# Editing a minibinder against a DUF6894 domain-containing protein

The target is a DUF6894 domain-containing protein from Methylobacteriaceae.

Target sequence: MTLPRYYFDIEDETVVPDTEGRVLPDRAAARIEALARGADFAADPEKLGGAGVVVVTVRDAPDRVVMRLRLVCQIEDLVD

Starting binder sequence: GLKIPSSKRRIIFEMILEDEDGNYTSRYPVIYTNEEEYREKLAEVIREFLVRAGIIPEDDDRIRVEVVREGDRYRVIIERV

Computed backbone of the complex, before any changes:
């Protein structure tokens, strides 16, 4: 009996596949990890680039996507 | 006014979680004037998303969300305390 391994592919303007993965106890933990990884891009505006979109695709097997997190950031200047 | 005032920005975070059981989408308008304020508000948005998406209970005070600086980059830390 083994814990599942999840893979977190990250796409902002290019796709960076996760070849290492991370062993996590369940899908709830995978949701939290996906959010943390997507939010790392939002914490650094340079990583968001000009697109303002990051997608974290979570796989538990090479061809099996189990969840996707999309973070869209739209910046608007306000007149004060 | 005819002049653009000093930097005051609004970000709309749209967060969409899709899994086998369905979709959850939420939008978070945030107003900030500097990077430090931005990062503090990002941590608040992340925590609120965790609650609204049903990942943690609404009254859970055991999850801490922080945005920290590590060298030349920023990391988001989500941990149970």
């Amino acid at each position: 009996m083994t814990l599942p391994r999840y893979y977190f592919d990250i796409e902002d303007e290019t796709v960076v596949p996760d070849t290492e993965g991370r062993v996590l106890p369940d899908r709830a933990a995978a949701r939290i990890e996906a959010l943390a990884r997507g939010a790392d891009f939002a914490a650094d505006p340079e990583k968001l680039g000009g697109a303002g979109v990051v997608v974290v695709t979570v796989r538990d097997a090479p061809d099996r996507v189990v969840m996707r997190l999309r973070l869209v950031c739209q910046i608007e200047d306000l007149v004060d | 006014g005819l002049k653009i005032p000093s930097s005051k920005r609004r970000i709309i975070f749209e967060m969409i979680l899709e899994d086998e059981d369905g979709n959850y989408t939420s939008r978070y308008p945030v107003i900030y004037t500097n990077e430090e304020e931005y990062r503090e508000k990002l941590a608040e948005v992340i925590r609120e998303f965790l609650v609204r998406a049903g990942i943690i209970p609404e009254d859970d005070d055991r999850i801490r969300v922080e945005v920290v600086r590590e060298g030349d980059r920023y990391r988001v830390i989500i941990e149970r305390v």

All structures and effects on binding described here come from computation, and none has been measured by experiment.

1. Imagine a candidate that differs from the starting binder only by R10H. How would its affinity compare? Predicted affinity is roughly unchanged, so the starting binder remains the baseline, the best design so far. In the binder's first strand, R10 makes a backbone hydrogen bond with target E76 and rests against target L78. Histidine keeps the bond and leans on E76 instead. The backbone pairing may matter more here than the choice between these side chains.

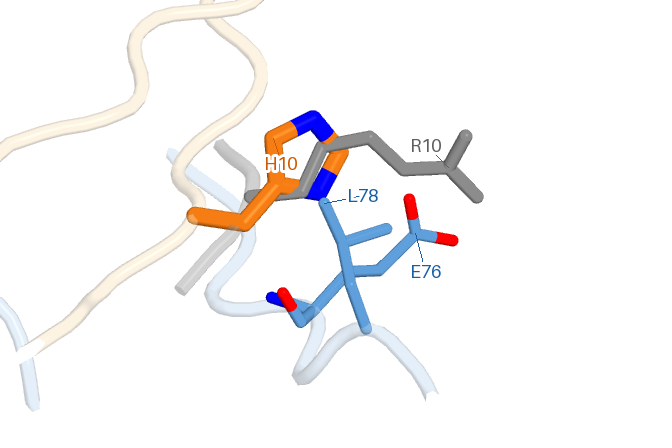
R10H beside target E76 and L78, with the old side chain in gray, the new one in orange and target residues in blue. Dashes in these pictures mark polar contacts in a single prediction; some don't hold up in repeat predictions, and the text doesn't count them.

2. Is the F13L candidate a stronger binder? Yes, it is predicted to be stronger, and it becomes the baseline. Leucine lies against target L71 and C73 from the first strand, just as phenylalanine does. Elsewhere, binder R9 gains a salt bridge with target E46 and loses contact with target I75. A smaller hydrophobic side chain may fit more comfortably, although the contacts at position 13 do not explain the gain.

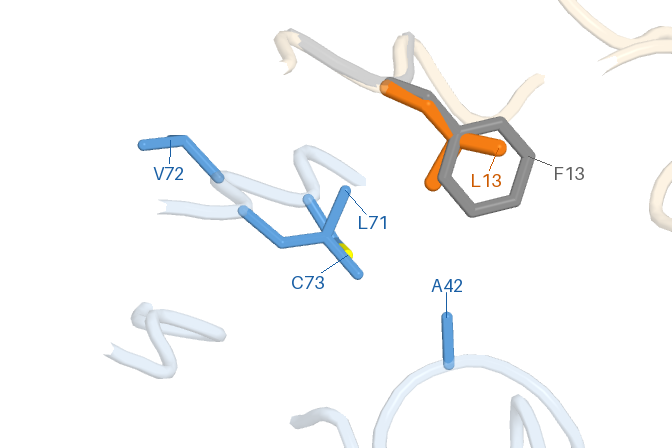
F13L with target A42, L71, V72 and C73.

3. How does the E14F candidate bind compared with the baseline? It is predicted to bind more weakly, and the edit is dropped. This first-strand position keeps its backbone hydrogen bond with target V72, and the ring adds packing against that residue. Along the strand, however, binder I11 loses target I75 and binder D19 loses target M67, while other contacts form. The bulky ring may unsettle its neighbors more than its own contact repays.

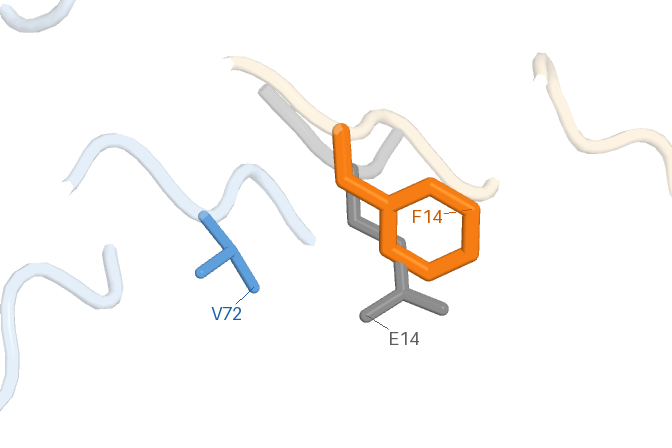
E14F next to target V72.

4. What is L42I likely to do to binding? It is predicted to diminish it, so L42 stays. From the binder's helix, leucine nestles against target A42 and A43, whereas isoleucine only grazes A42. The two side chains are the same size, but isoleucine branches closer to the backbone, which probably leaves it less able to reach these small alanines.

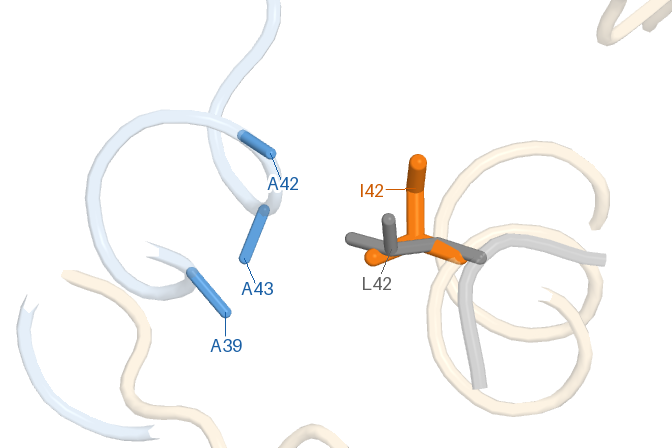
L42I facing target A39, A42 and A43.

5. Is binding gained or reduced with I12T and I31T together? It is gained in the prediction, and both edits join the baseline. Binder position 12 keeps its backbone hydrogen bond with target Q74. In the second strand, position 31 goes from having no consistent contact to brushing target L78. Polar threonines may suit these sites, which do little packing against the target, while still favoring a strand. The contacts offer no clear explanation, and neither edit can be credited alone.

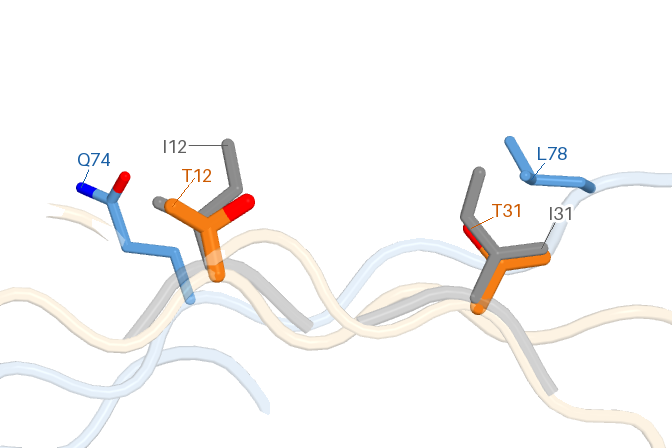
I12T and I31T with target Q74 and L78.

6. Assume Y38F and I46L are introduced. Is binding predicted to drop? Yes, it is, and neither helix edit is kept. Binder Y38 hydrogen bonds to the backbone of target A42 and touches target A42, A43 and P45. Phenylalanine, lacking the hydroxyl, loses these contacts and meets target L48 instead. Binder position 46 touches target L35 and A39 either way. The lost tyrosine contacts are a plausible cause, though I46L may contribute.

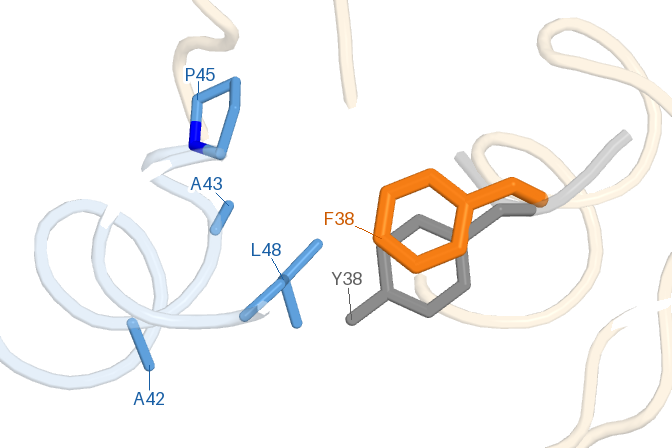
Y38F among target A42, A43, P45 and L48.

7. Imagine the baseline with only R62G changed. How would its affinity compare? Computed affinity is comparable, and the baseline stands. Neither arginine nor glycine makes a lasting contact with the target from this binder loop, which probably explains why removing a long, charged side chain has so little effect.

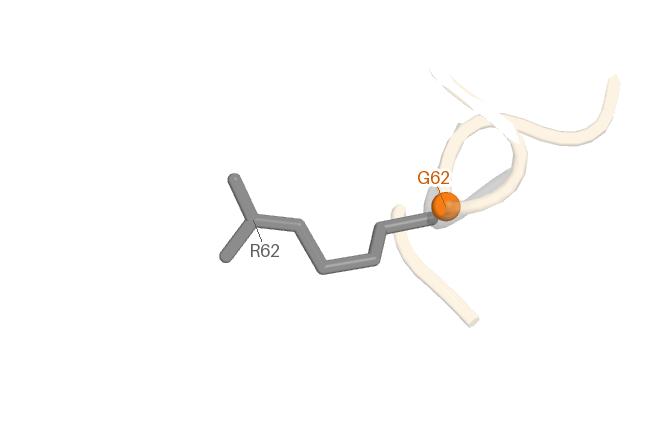
R62G, with no target residue near enough to be drawn.

8. Is the Y38R candidate a stronger binder? No, it is predicted to be far weaker, and Y38 stays. Arginine still reaches target A43 and P45 from the helix, but it hydrogen bonds to the backbone of A43 and gives up both the bond and the packing with target A42. Since phenylalanine also loses A42, this site seems to favor a ring and a hydroxyl together.

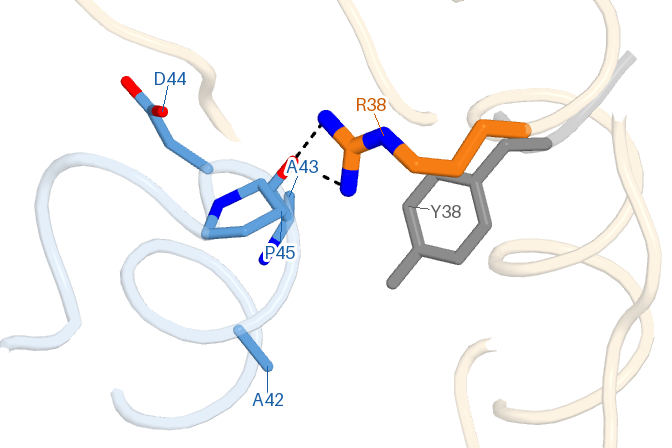
Y38R with target A42, A43, D44 and P45.

9. How does a candidate with T31L and I78M bind compared with the baseline? Modelled binding is much weaker, and both edits are discarded. Binder position 31 only skims target L78 before and after. In the fourth strand, binder M78 meets the same target residues as I78: I32, L35 and A36. The contacts leave so large a loss unexplained. Flexible methionine might fit this hydrophobic patch less snugly, or T31L might undo a benefit of threonine.

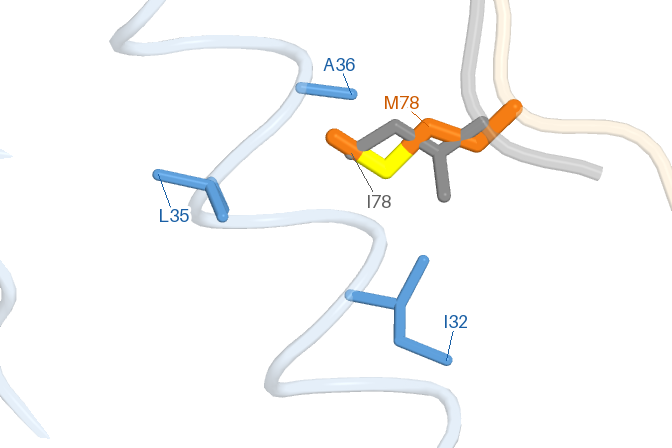
I78M against target I32, L35 and A36.

10. What are R10L and V67R together likely to do to binding? They are predicted to diminish it sharply, so the baseline holds. Binder R10 has a salt bridge with target E76 in this baseline. Leucine gives up that bridge and the packing on E76, while keeping the backbone bond and contact with target L78. In the third strand, binder V67 lightly touches target A43, and arginine finds no stable partner. Either the lost charge pair or a poorly accommodated R67 could be responsible.

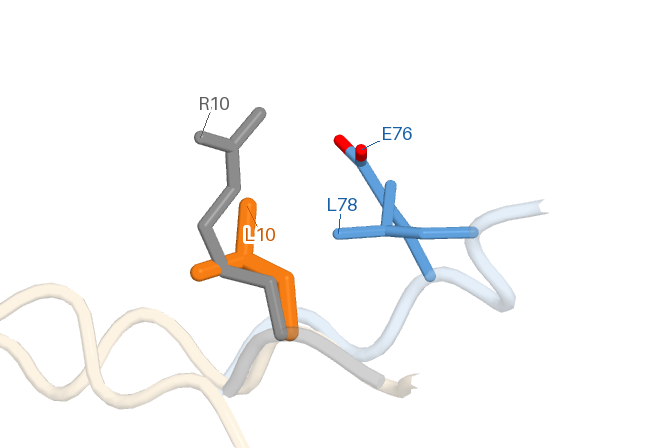
R10L beside target E76 and L78.

11. Is binding gained or reduced with K8M and I63Y? Neither, as predicted binding is about the same, and the edits are not carried forward. At the start of the first strand, methionine keeps lysine's packing against target L78 but lacks its backbone hydrogen bond. In the third strand, tyrosine reaches target I32, where binder I63 has no regular contact. The changes may offset each other, or both may matter little.

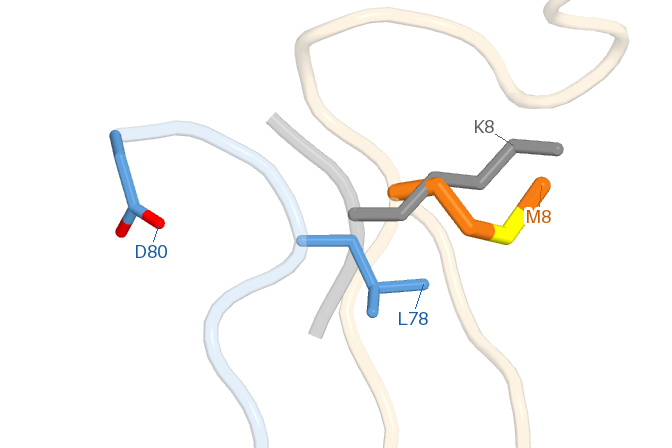
K8M near target L78 and D80.

12. Assume Y74R is introduced. Is binding predicted to drop? Yes, it is predicted to fall, and Y74 is retained. In the fourth strand, arginine preserves tyrosine's contacts with target A43 and D44 and adds a salt bridge with D44. Meanwhile, binder L13 loses target L71 and binder E35 loses target P45. A charge pair has to compete with water, so this one may be worth too little to offset the shifts around it.

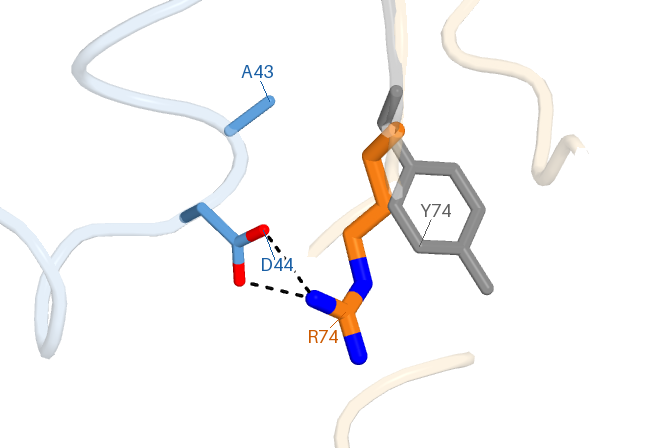
Y74R with target A43 and D44.

13. Imagine a candidate that differs from the baseline by R9H and I78L. How would its affinity compare? Predicted affinity is far lower, and neither edit is adopted. Binder R9 lies against target I75 and forms a salt bridge with target D77, while the shorter, mostly neutral histidine holds neither. Its neighbors K8 and R10 also let go of target L78. At binder position 78, leucine keeps target I32 and A36 but loses L35. Both sites give up contacts, so both may contribute.

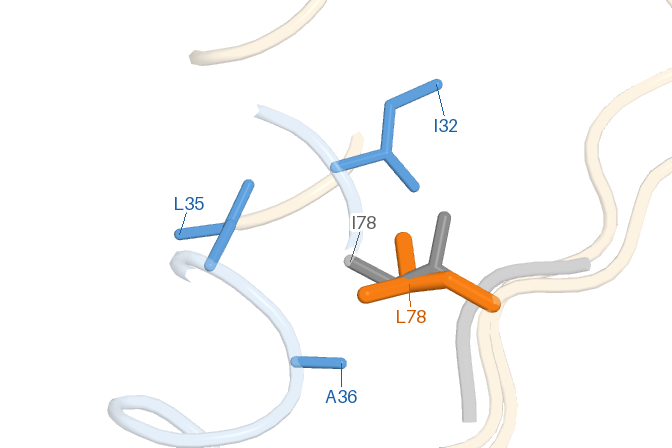
I78L against target I32, L35 and A36.

14. Is the candidate with K8M and Y32V a stronger binder? No, it is predicted to be weaker, and the baseline is unchanged. Here binder M8 keeps both the backbone bond and the packing with target L78. In the second strand, binder Y32 rests on target P45, which the shorter valine does not reach. Aromatic rings often pack well against proline, making Y32V the likelier cause, although it is not tested alone.

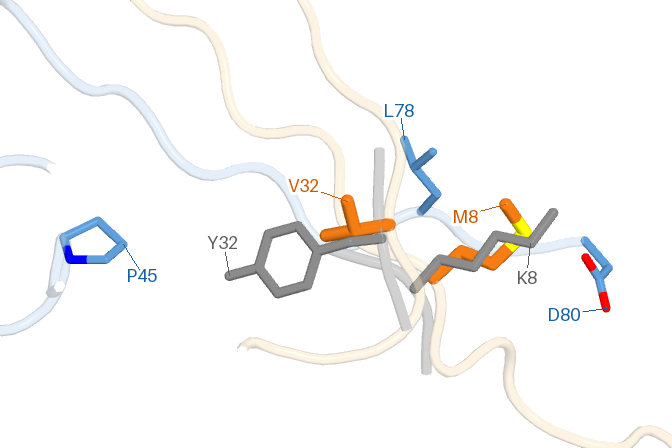
K8M and Y32V with target P45, L78 and D80.

15. How does the E14L candidate bind compared with the baseline? It is expected to bind about equally well, so E14 stays. Leucine preserves the backbone hydrogen bond with target V72 and adds side-chain contact there. Phenylalanine adds that contact too, and neither edit improves the prediction, suggesting that covering V72 earns little.

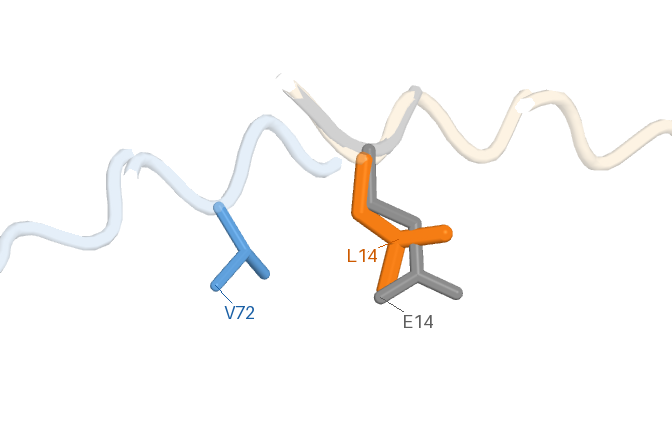
E14L next to target V72.

16. What is E14V likely to do to binding? Next to nothing is predicted to change, and E14 again stays. Valine maintains the backbone bond with target V72 without adding packing. Elsewhere, binder I11 gains target C73 and binder M15 loses target L71, among other shifts. Position 14 appears not to need its negative charge, and of the replacements tried, only the large aromatic one is penalized.

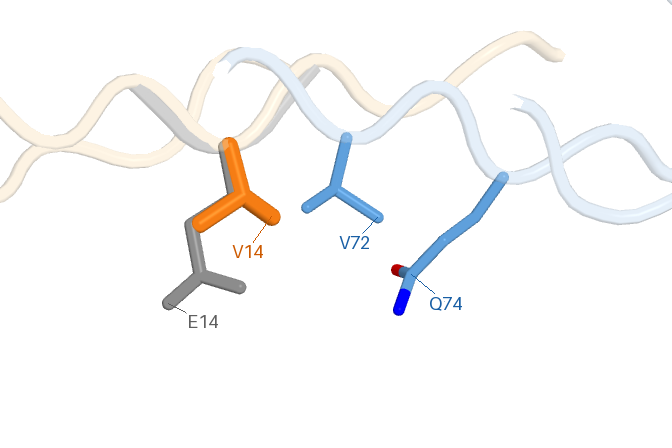
E14V with target V72 and Q74.

17. Assume L13F and Y74L are introduced. Is binding predicted to drop? No, it is predicted to stay level, and the baseline is kept. The restored binder F13 touches target C73 but lacks leucine's contact with target L71. Binder L74 keeps target A43 and loses D44. Given the earlier gain from F13L, either Y74L compensates for reversing it or the preference at position 13 depends on the surrounding sequence.

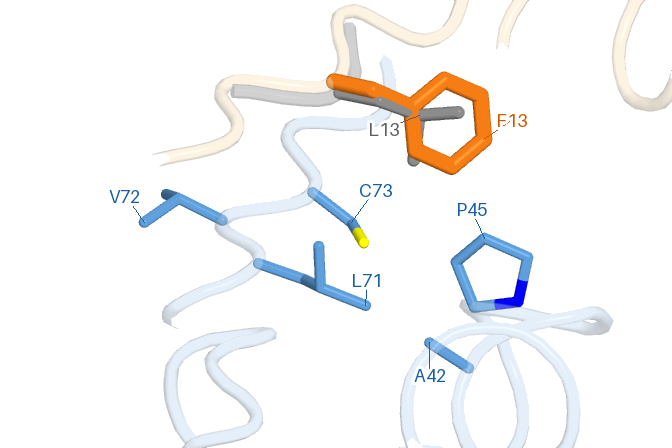
L13F with target A42, P45, L71, V72 and C73.

The best design overall is candidate 5, which carries I12T, F13L and I31T. It is predicted to bind better than the starting binder, and its interface is modelled with confidence.

Final binder sequence: GLKIPSSKRRITLEMILEDEDGNYTSRYPVTYTNEEEYREKLAEVIREFLVRAGIIPEDDDRIRVEVVREGDRYRVIIERV

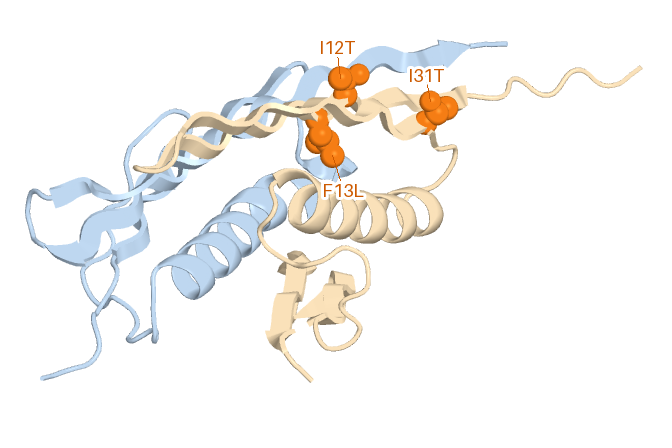
The final complex, with the target in pale blue, the binder in pale orange and the side chains changed by I12T, F13L and I31T as orange spheres.

The predictions favor a binder whose first strand pairs with the target's strand, through backbone hydrogen bonds from the even binder positions 8 to 18 to target residues running from L78 back to R68. Hydrophobic binder I11, L13 and M15 cover target I75, C73 and L71. Charges match at both ends: binder R9 and R10 meet target D77 and E76, while binder D19, E20 and D21 meet target R31 and R27. Threonines at binder positions 12 and 31 are favored as a pair, and position 14 accepts glutamate, leucine or valine.

Against the target's helical surface, the predictions favor side chains of a particular shape. The clearest cases are binder Y38, with its hydrogen bond to the backbone of target A42, and binder L42 beside target A43. Hydrophobic binder I46, F49, L50, V76 and I78 cover the patch formed by target I32, L35, A36 and A39, while binder Y32 and Y74 rest on target A43 to P45.

The single edits to avoid are E14F, Y38R, L42I and Y74R. Replacing binder R9, Y32 or I78 also looks risky, as do R10L with V67R and Y38F with I46L, though that evidence comes only from paired edits. Against this target, an added contact or salt bridge does not by itself improve predicted binding.